# Mutating a nanobody against a Bacteroidota cupin

The target is a cupin type-2 domain-containing protein from Bacteroidota.

Target sequence: MENKPLDNVFDAPGWDKIKEYYETLIEKPGFRIEKIMSSGHTSPAEGWYDQNENETVILLKGHAVIEFEKDRRVEMKTGDVLTIYAHELHKVVFTSVDPECVWVAVFWN

Starting nanobody, numbered sequentially along the chain: EVQLVESGGGLVQAGGSLRLSCAASGSISSINEIGWYRQAPGKQRVVVASINSGNYIYYSNSVKGRFTISRDNAKNTVYLQMNSLKPEDTAVYYCWLRDSDDDDYWGQGTQVTVSS

Co-folded model of the target and the binder:
């Protein structure tokens, strides 16, 4: 029987927390899955993220606040799932530090 | 060790379009972020648009809805499609790359001039 190594989404050895951590878990035509780790990181105060893909994001650890246009804010706690459709302008205005945020994002079309 | 070469700048009337290209060459092992900055005369160099290592795309407020950043990883090339250009978009546009060691690399810049 082969030994199947397991990764743990909560582990990021070597992550210095100066920047968000990104890791592609799977990438196929038409979708990809990323692991993201944040610890107090936020989007620039000026400007917006504007993706070409739909994004379904799952917050596995921590809590965060995502802002959309017109000052609409969505608070996410551990276990929350949010879909951000393509070209919905958004930015992250808060991520927890202790515990840090661990996200899994699925990008799809 | 990384070189960035921009092209596609020029003179255009307000409302027009331009497409900038930036070819990256050299020892490109890992990219944290790549994108475009601009510098108008007498002003600071400011971010226009970028793509990070998670493929998140950022636009500054001044260009949202008008500019589109994209890249072709097979050619190590990043593009900036600039539509609905305004005189205030007049600047030198710089390609910028930040590698995994937080070292920044800059192109020499390409002039964009938008006449009213």

Nothing here is measured in the lab: all structures and effects on binding are a model's predictions.

## Candidate 1

Q: If you tried Asn32 to Lys, Asn55 to Asp and Tyr56 to Phe in the binder, what would you anticipate?

A: A predicted decline, so the starting design remains the template. The binder shifts pose, with Lys32 against target Ile18 and Asp55 losing touch with target Arg32. Originally, binder Tyr56 nestles among the target's Tyr22, Ile36, Tyr49, Gln51, Glu55 and Phe107, hydrogen-bonding to Glu55. Phe lacks the hydroxyl for that bond and only grazes target Lys19, though any of the mutations could drive the shift.

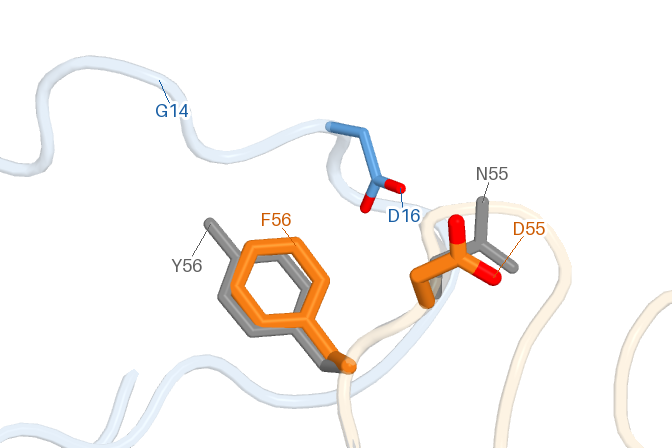
Tyr56 to Phe and Asn55 to Asp near target Gly14 and Asp16, with the old binder laid onto the new pose (old side chains gray, new orange, target residues blue). Each close-up shows one of several predicted models, with close polar atoms joined by dashes; the text follows the consensus of the predictions, so the two can differ.

## Candidate 2

Q: Could you tell me whether Asn52 to Gly, Ser53 to Asn and Tyr56 to His together improve or spoil binding?

A: They are predicted to spoil it badly, leaving no reliable pose. In the template, binder Asn52 rests against and hydrogen-bonds to target Tyr22, which binder Ser53 merely brushes. Gly has no side chain to do that job, and the smaller His may underfill the pocket around binder Tyr56.

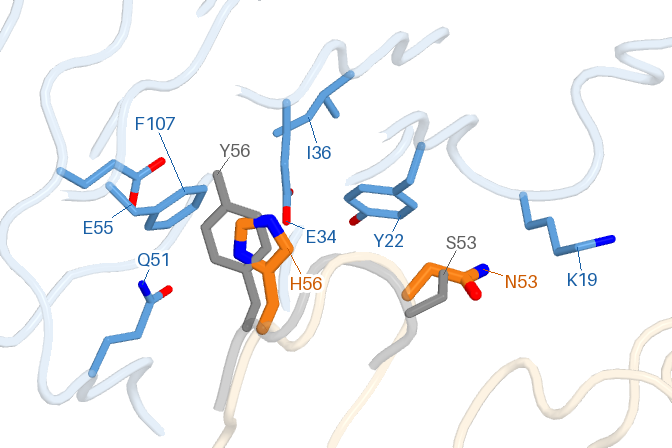
Tyr56 to His and Ser53 to Asn, with target Tyr22, Ile36, Glu55 and Phe107.

## Candidate 3

Q: Does a variant with Tyr58 to Phe and Asp102 to Glu hold the target more tightly?

A: Seemingly yes, in the model, and it becomes the template. Binder Phe58 keeps the ring's contacts with target Pro44, Gly47, Trp48 and Tyr49 but gives up the hydrogen bonds to target Glu46. Binder Asn61 loses a backbone bond to Glu46 too, and the salt bridge from position 102 to target Lys19 fades to a faint touch. These losses leave the gain unexplained.

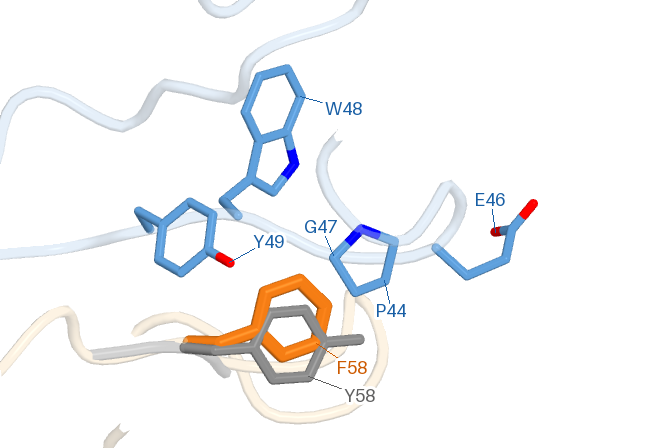
Tyr58 to Phe beside target Pro44, Glu46, Gly47, Trp48 and Tyr49.

## Candidate 4

Q: In what direction, if any, would Ser53 to Tyr with Phe58 to Trp move binding?

A: Sharply downward, by prediction. Binder Trp58 meets the same residues as Phe, and Tyr53 now leans on target Tyr22. However, binder Asn52 stops packing there, binder Asn32 leaves target Lys19, and binder Asn61 loses its hydrogen bond to target Glu46. The larger rings may be crowding out useful contacts.

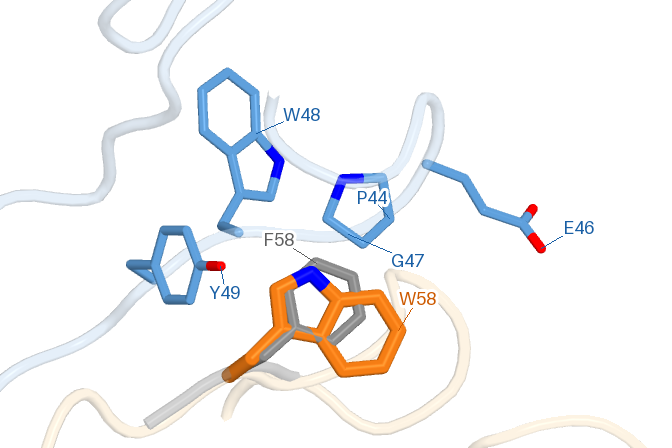
Phe58 to Trp beside target Pro44, Gly47, Trp48 and Tyr49.

## Candidate 5

Q: Which label fits Gly54 to Phe with Tyr59 to His: beneficial, detrimental or neutral?

A: Strongly detrimental, the model predicts, and it finds no convincing pose. Binder Gly54 lies just within reach of target Tyr22, Arg32 and Glu34, where a ring may not fit. Binder Tyr59 pairs its backbone with target Trp48 and rests on target Asp50, so either mutation could be disruptive.

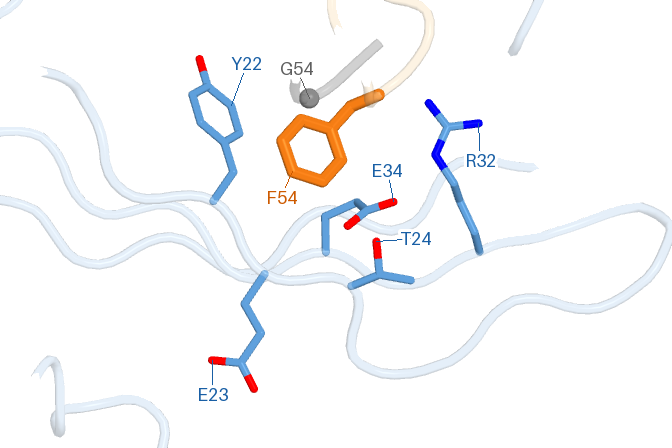
Gly54 to Phe near target Tyr22, Arg32 and Glu34.

## Candidate 6

Q: If you tried Phe58 to Arg, what outcome would you anticipate?

A: A steep predicted decline. Binder Arg58 still reaches target Pro44 and Tyr49 but no longer covers Gly47 and Trp48, and binder Asn61 loses its hydrogen bond to target Glu46. New contacts, from binder Val47 to Glu46 and binder Ser100 to target Lys19, do not compensate. This patch apparently prefers a flat ring to a flexible, charged chain.

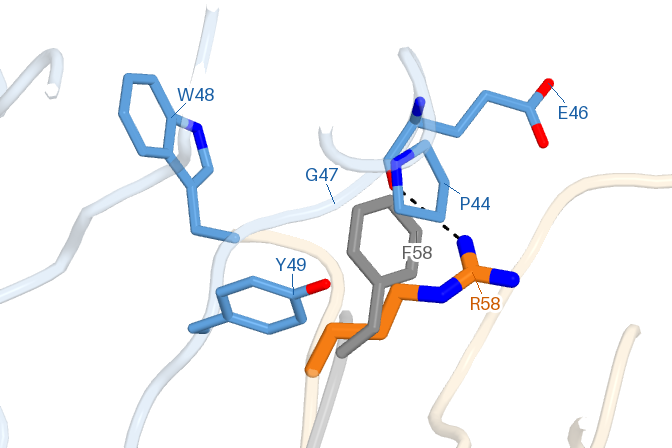
Phe58 to Arg beside target Pro44, Gly47, Trp48 and Tyr49.

## Candidate 7

Q: Would you let me know whether Glu102 to Leu tends to improve or spoil binding?

A: It is predicted to do neither, so the template keeps Glu. Binder Leu102 lies against target Lys19, which Glu only skimmed, while binder Asn32 loses its contact there. This looks like an even trade, suggesting that the charge at 102 matters little.

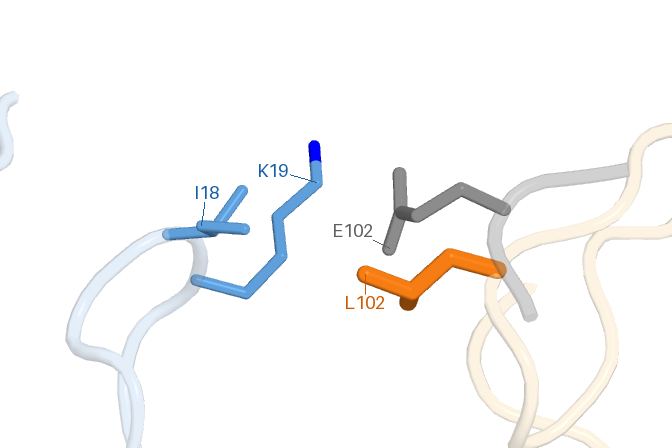
Glu102 to Leu near target Ile18 and Lys19.

## Candidate 8

Q: Does the variant with Asn52 to Gln and Tyr56 to Arg grip more tightly?

A: Seemingly not; its predicted grip loosens greatly. Binder Gln52 hydrogen-bonds to target Tyr22 and Tyr49, and binder Asn55 gains a bond to target Glu53. But of the whole pocket that held binder Tyr56, Arg keeps only target Tyr49, and binder Arg98 comes near the like-charged target Lys19. Extra hydrogen bonds seem a poor exchange for a filled pocket.

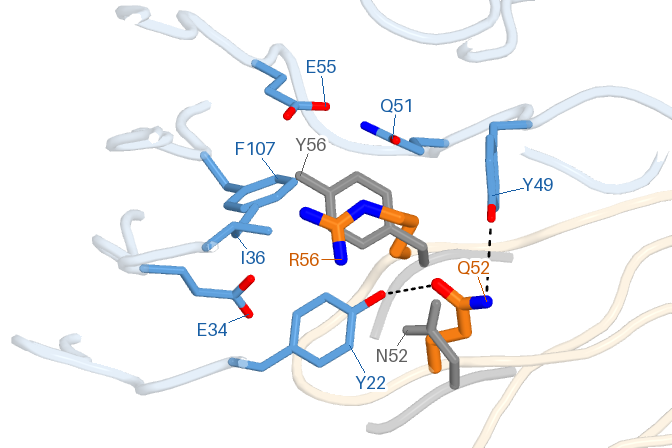
Tyr56 to Arg and Asn52 to Gln among target Tyr22, Tyr49, Glu55 and Phe107.

## Candidate 9

Q: Which way, if any, would Asn52 to Thr, Tyr56 to Gln and Ile57 to Leu move binding?

A: Far downward in the prediction, with no trustworthy pose. Binder Ile57 bonds to target Asp50 through its backbone, which Leu could in principle also do. Losing the ring at 56 and the amide facing target Tyr22 is a likelier cause, though neither is isolated.

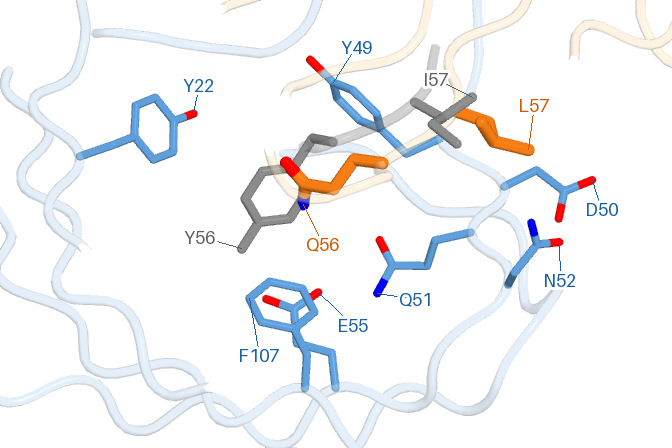
Tyr56 to Gln and Ile57 to Leu near target Tyr49, Asp50, Gln51 and Glu55.

## Candidate 10

Q: Is Gly54 to Asn beneficial, detrimental or neutral?

A: Severely detrimental, as modelled. The new side chain presses on target Tyr22, while binder Asn52 loses both its packing and its hydrogen bond there, and binder Tyr56 slips off target Ile36. Gly probably leaves the room, or allows the backbone turn, that seats its CDR2 neighbours.

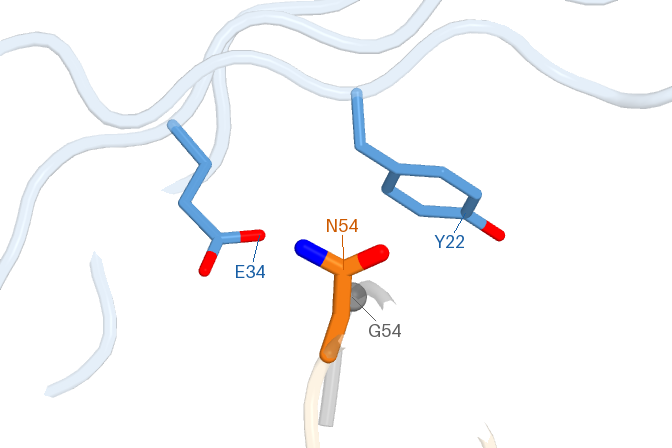
Gly54 to Asn beside target Tyr22 and Glu34.

## Candidate 11

Q: What would you anticipate from Gly54 to Ser with Tyr59 to Leu?

A: A large predicted decline. Binder Leu59 preserves the contacts with target Trp48 and Asp50. Binder Ser54 touches target Tyr22 and hydrogen-bonds to target Arg32 and Glu34, yet binder Asn52 again lets go of Tyr22. The echo of candidate 10 suggests that even a small side chain at 54 is too much.

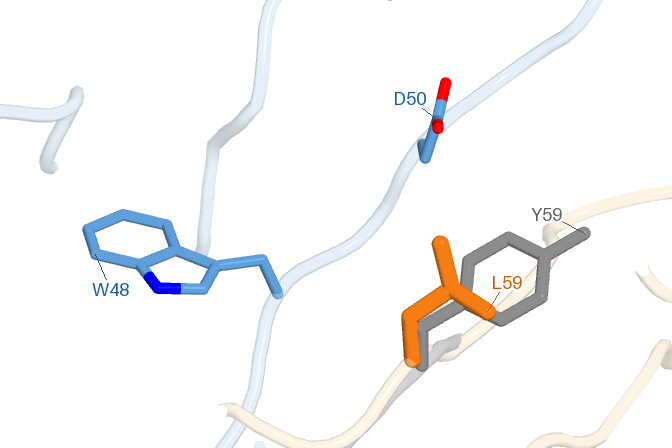
Tyr59 to Leu beside target Trp48 and Asp50.

## Candidate 12

Q: Could you say whether Tyr56 to Arg with Glu102 to Asp improves or spoils binding?

A: The pair is predicted to spoil it considerably. Binder Arg56 forms salt bridges with target Glu34 and Glu55 and lies against Tyr49 and Phe107, but abandons Tyr22, Ile36 and Gln51. Binder Asp102 just grazes target Ile18. Since position 102 tolerates Leu, the missing ring is the likelier cause, even with charges matched.

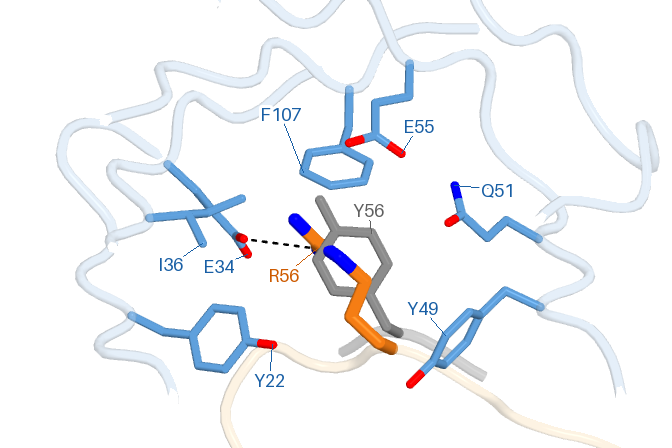
Tyr56 to Arg among target Tyr22, Glu34, Tyr49, Glu55 and Phe107.

## Candidate 13

Q: Does the Ile57 to Met variant hold on more tightly?

A: Seemingly yes, by prediction, and Met57 joins the template. The binder's backbone hydrogen bond to target Asp50 is unchanged, so the contacts offer no explanation. An unbranched side chain might let this stretch settle more comfortably.

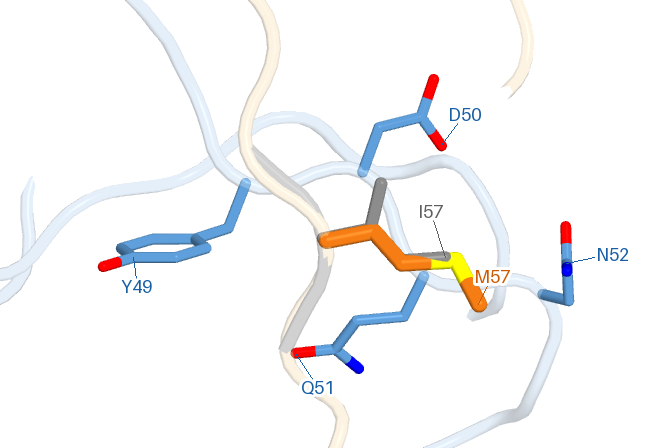
Ile57 to Met near target Tyr49, Asp50, Gln51 and Asn52.

## Candidate 14

Q: In what direction, if any, would Asn52 to Ser, Tyr56 to Trp and Phe58 to Arg move binding?

A: Steeply downward in the model, which settles on no dependable pose. Arg58 is already costly alone. Binder Ser52 may also fall short of target Tyr22, and Trp56 may overfill the pocket, but their shares cannot be separated.

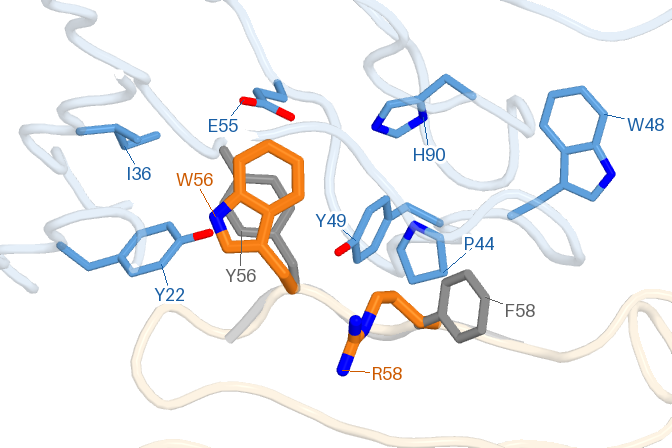
Tyr56 to Trp and Phe58 to Arg, laid onto the earlier design's pose, with target Tyr22, Pro44, Trp48 and Tyr49.

## Candidate 15

Q: How would you label Ser53 to Phe, Asn55 to Tyr and Tyr56 to Val: beneficial, detrimental or neutral?

A: Highly detrimental, by prediction, with no credible pose. Rings arrive where the binder only skirts target Tyr22, Arg32 and Glu34, while the well-enclosed Tyr56 shrinks to Val. Moving bulk from the pocket to its rim plausibly harms the fit in both places.

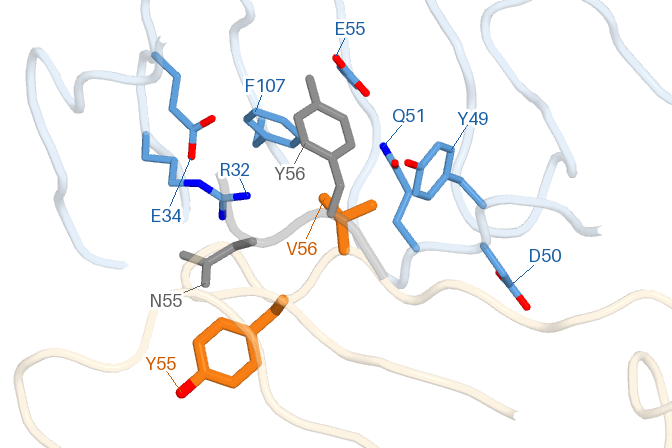
Tyr56 to Val and Asn55 to Tyr near target Arg32, Glu34, Tyr49 and Glu55.

## Candidate 16

Q: If you tried Asn32 to Asp, Asn55 to Gly and Arg98 to Asp, what would you anticipate?

A: A predicted improvement, and all three enter the template. Binder Asp32 adds a salt bridge to its existing contact with target Lys19, and Asp98 forms one too, where Arg had no lasting contact. Binder Gly55 remains a light touch near target Arg32, and binder Asn61 gains a backbone bond to target Glu46. Surrounding Lys19 with acids plausibly helps, although binder Glu102 now nears the like-charged target Asp16. No single mutation can take the credit.

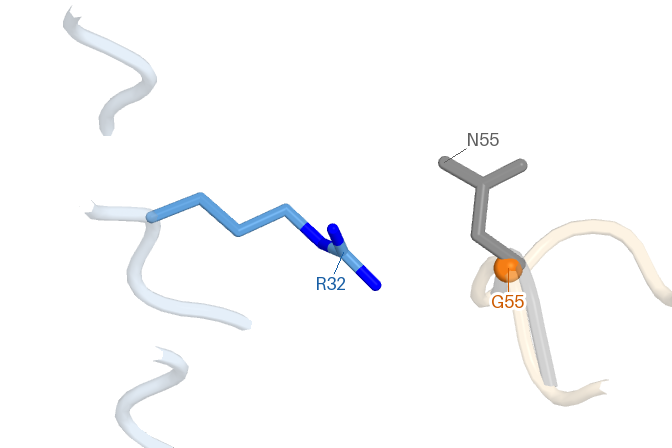
Asn55 to Gly beside target Arg32.

## Candidate 17

Q: Would you tell me whether Tyr56 to Asn with Asp99 to Ser improves or spoils binding?

A: It is expected to spoil it severely, and the pose becomes uncertain. Binder Asp99 has only marginal contact with target Lys19. Binder Tyr56 spans a whole pocket that a short amide could hardly fill, making it the stronger suspect.

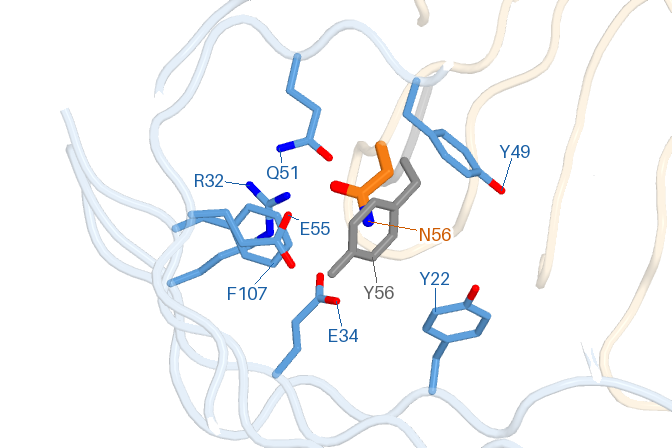
Tyr56 to Asn among target Tyr22, Tyr49, Glu55 and Phe107.

## Candidate 18

Q: Does a variant with Gly55 to Arg and Tyr56 to Asn hold on more tightly?

A: Seemingly not; its modelled grip is much looser. Binder Arg55 gains a salt bridge to target Glu27 but lies against the positive target Arg32, while Asn56 retains only target Tyr49. Backbone bonds from binder Met57 to target Gln51 and binder Asn61 to target Glu46 vanish. An underfilled pocket and charge repulsion probably both contribute.

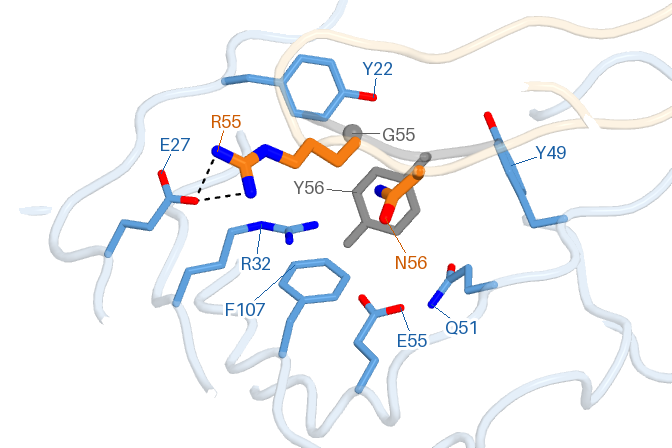
Tyr56 to Asn and Gly55 to Arg near target Glu27, Arg32 and Tyr49.

## What this target wants

The best design is candidate 16, predicted to bind far better than the start, with a confidently modelled interface. It carries Asn32 to Asp, Asn55 to Gly, Ile57 to Met, Tyr58 to Phe, Arg98 to Asp and Asp102 to Glu.

Final sequence: EVQLVESGGGLVQAGGSLRLSCAASGSISSIDEIGWYRQAPGKQRVVVASINSGGYMFYSNSVKGRFTISRDNAKNTVYLQMNSLKPEDTAVYYCWLDDSDEDDYWGQGTQVTVSS

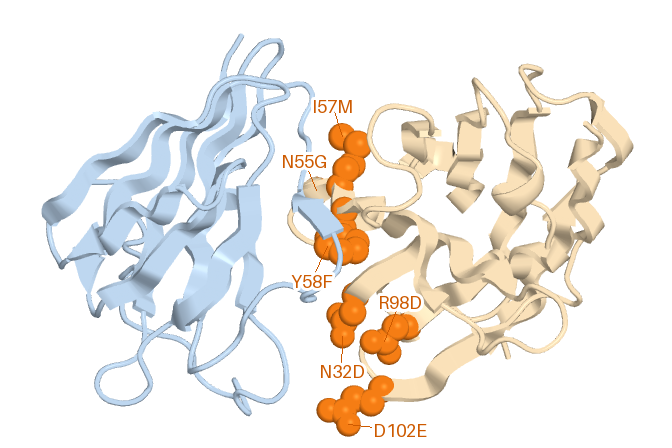
The final complex, with the target pale blue, the binder pale orange and the changed side chains as orange spheres.

The predictions favor an interface carried by the binder's CDR2. Tyr56 supplies a ring for the pocket and a hydroxyl for target Glu55; every candidate replacing it fares worse, though none changes it alone. Binder Asn52 holds target Tyr22, apparently helped by Gly at 54. Met suits position 57, and Phe at 58 covers target Pro44, Gly47, Trp48 and Tyr49. The backbones of binder residues 57 and 59 pair with target Asp50 and Trp48.

Around this core, binder framework residues Asn61 and Lys64 engage target Glu46 and Glu69 respectively. The predictions also favor acids at binder positions 32 and 98, facing target Lys19, while 102 seems permissive. They argue against a side chain at 54, Arg at 58, probably bulk at 53 and 55, and trading the ring at 56 for new polar contacts.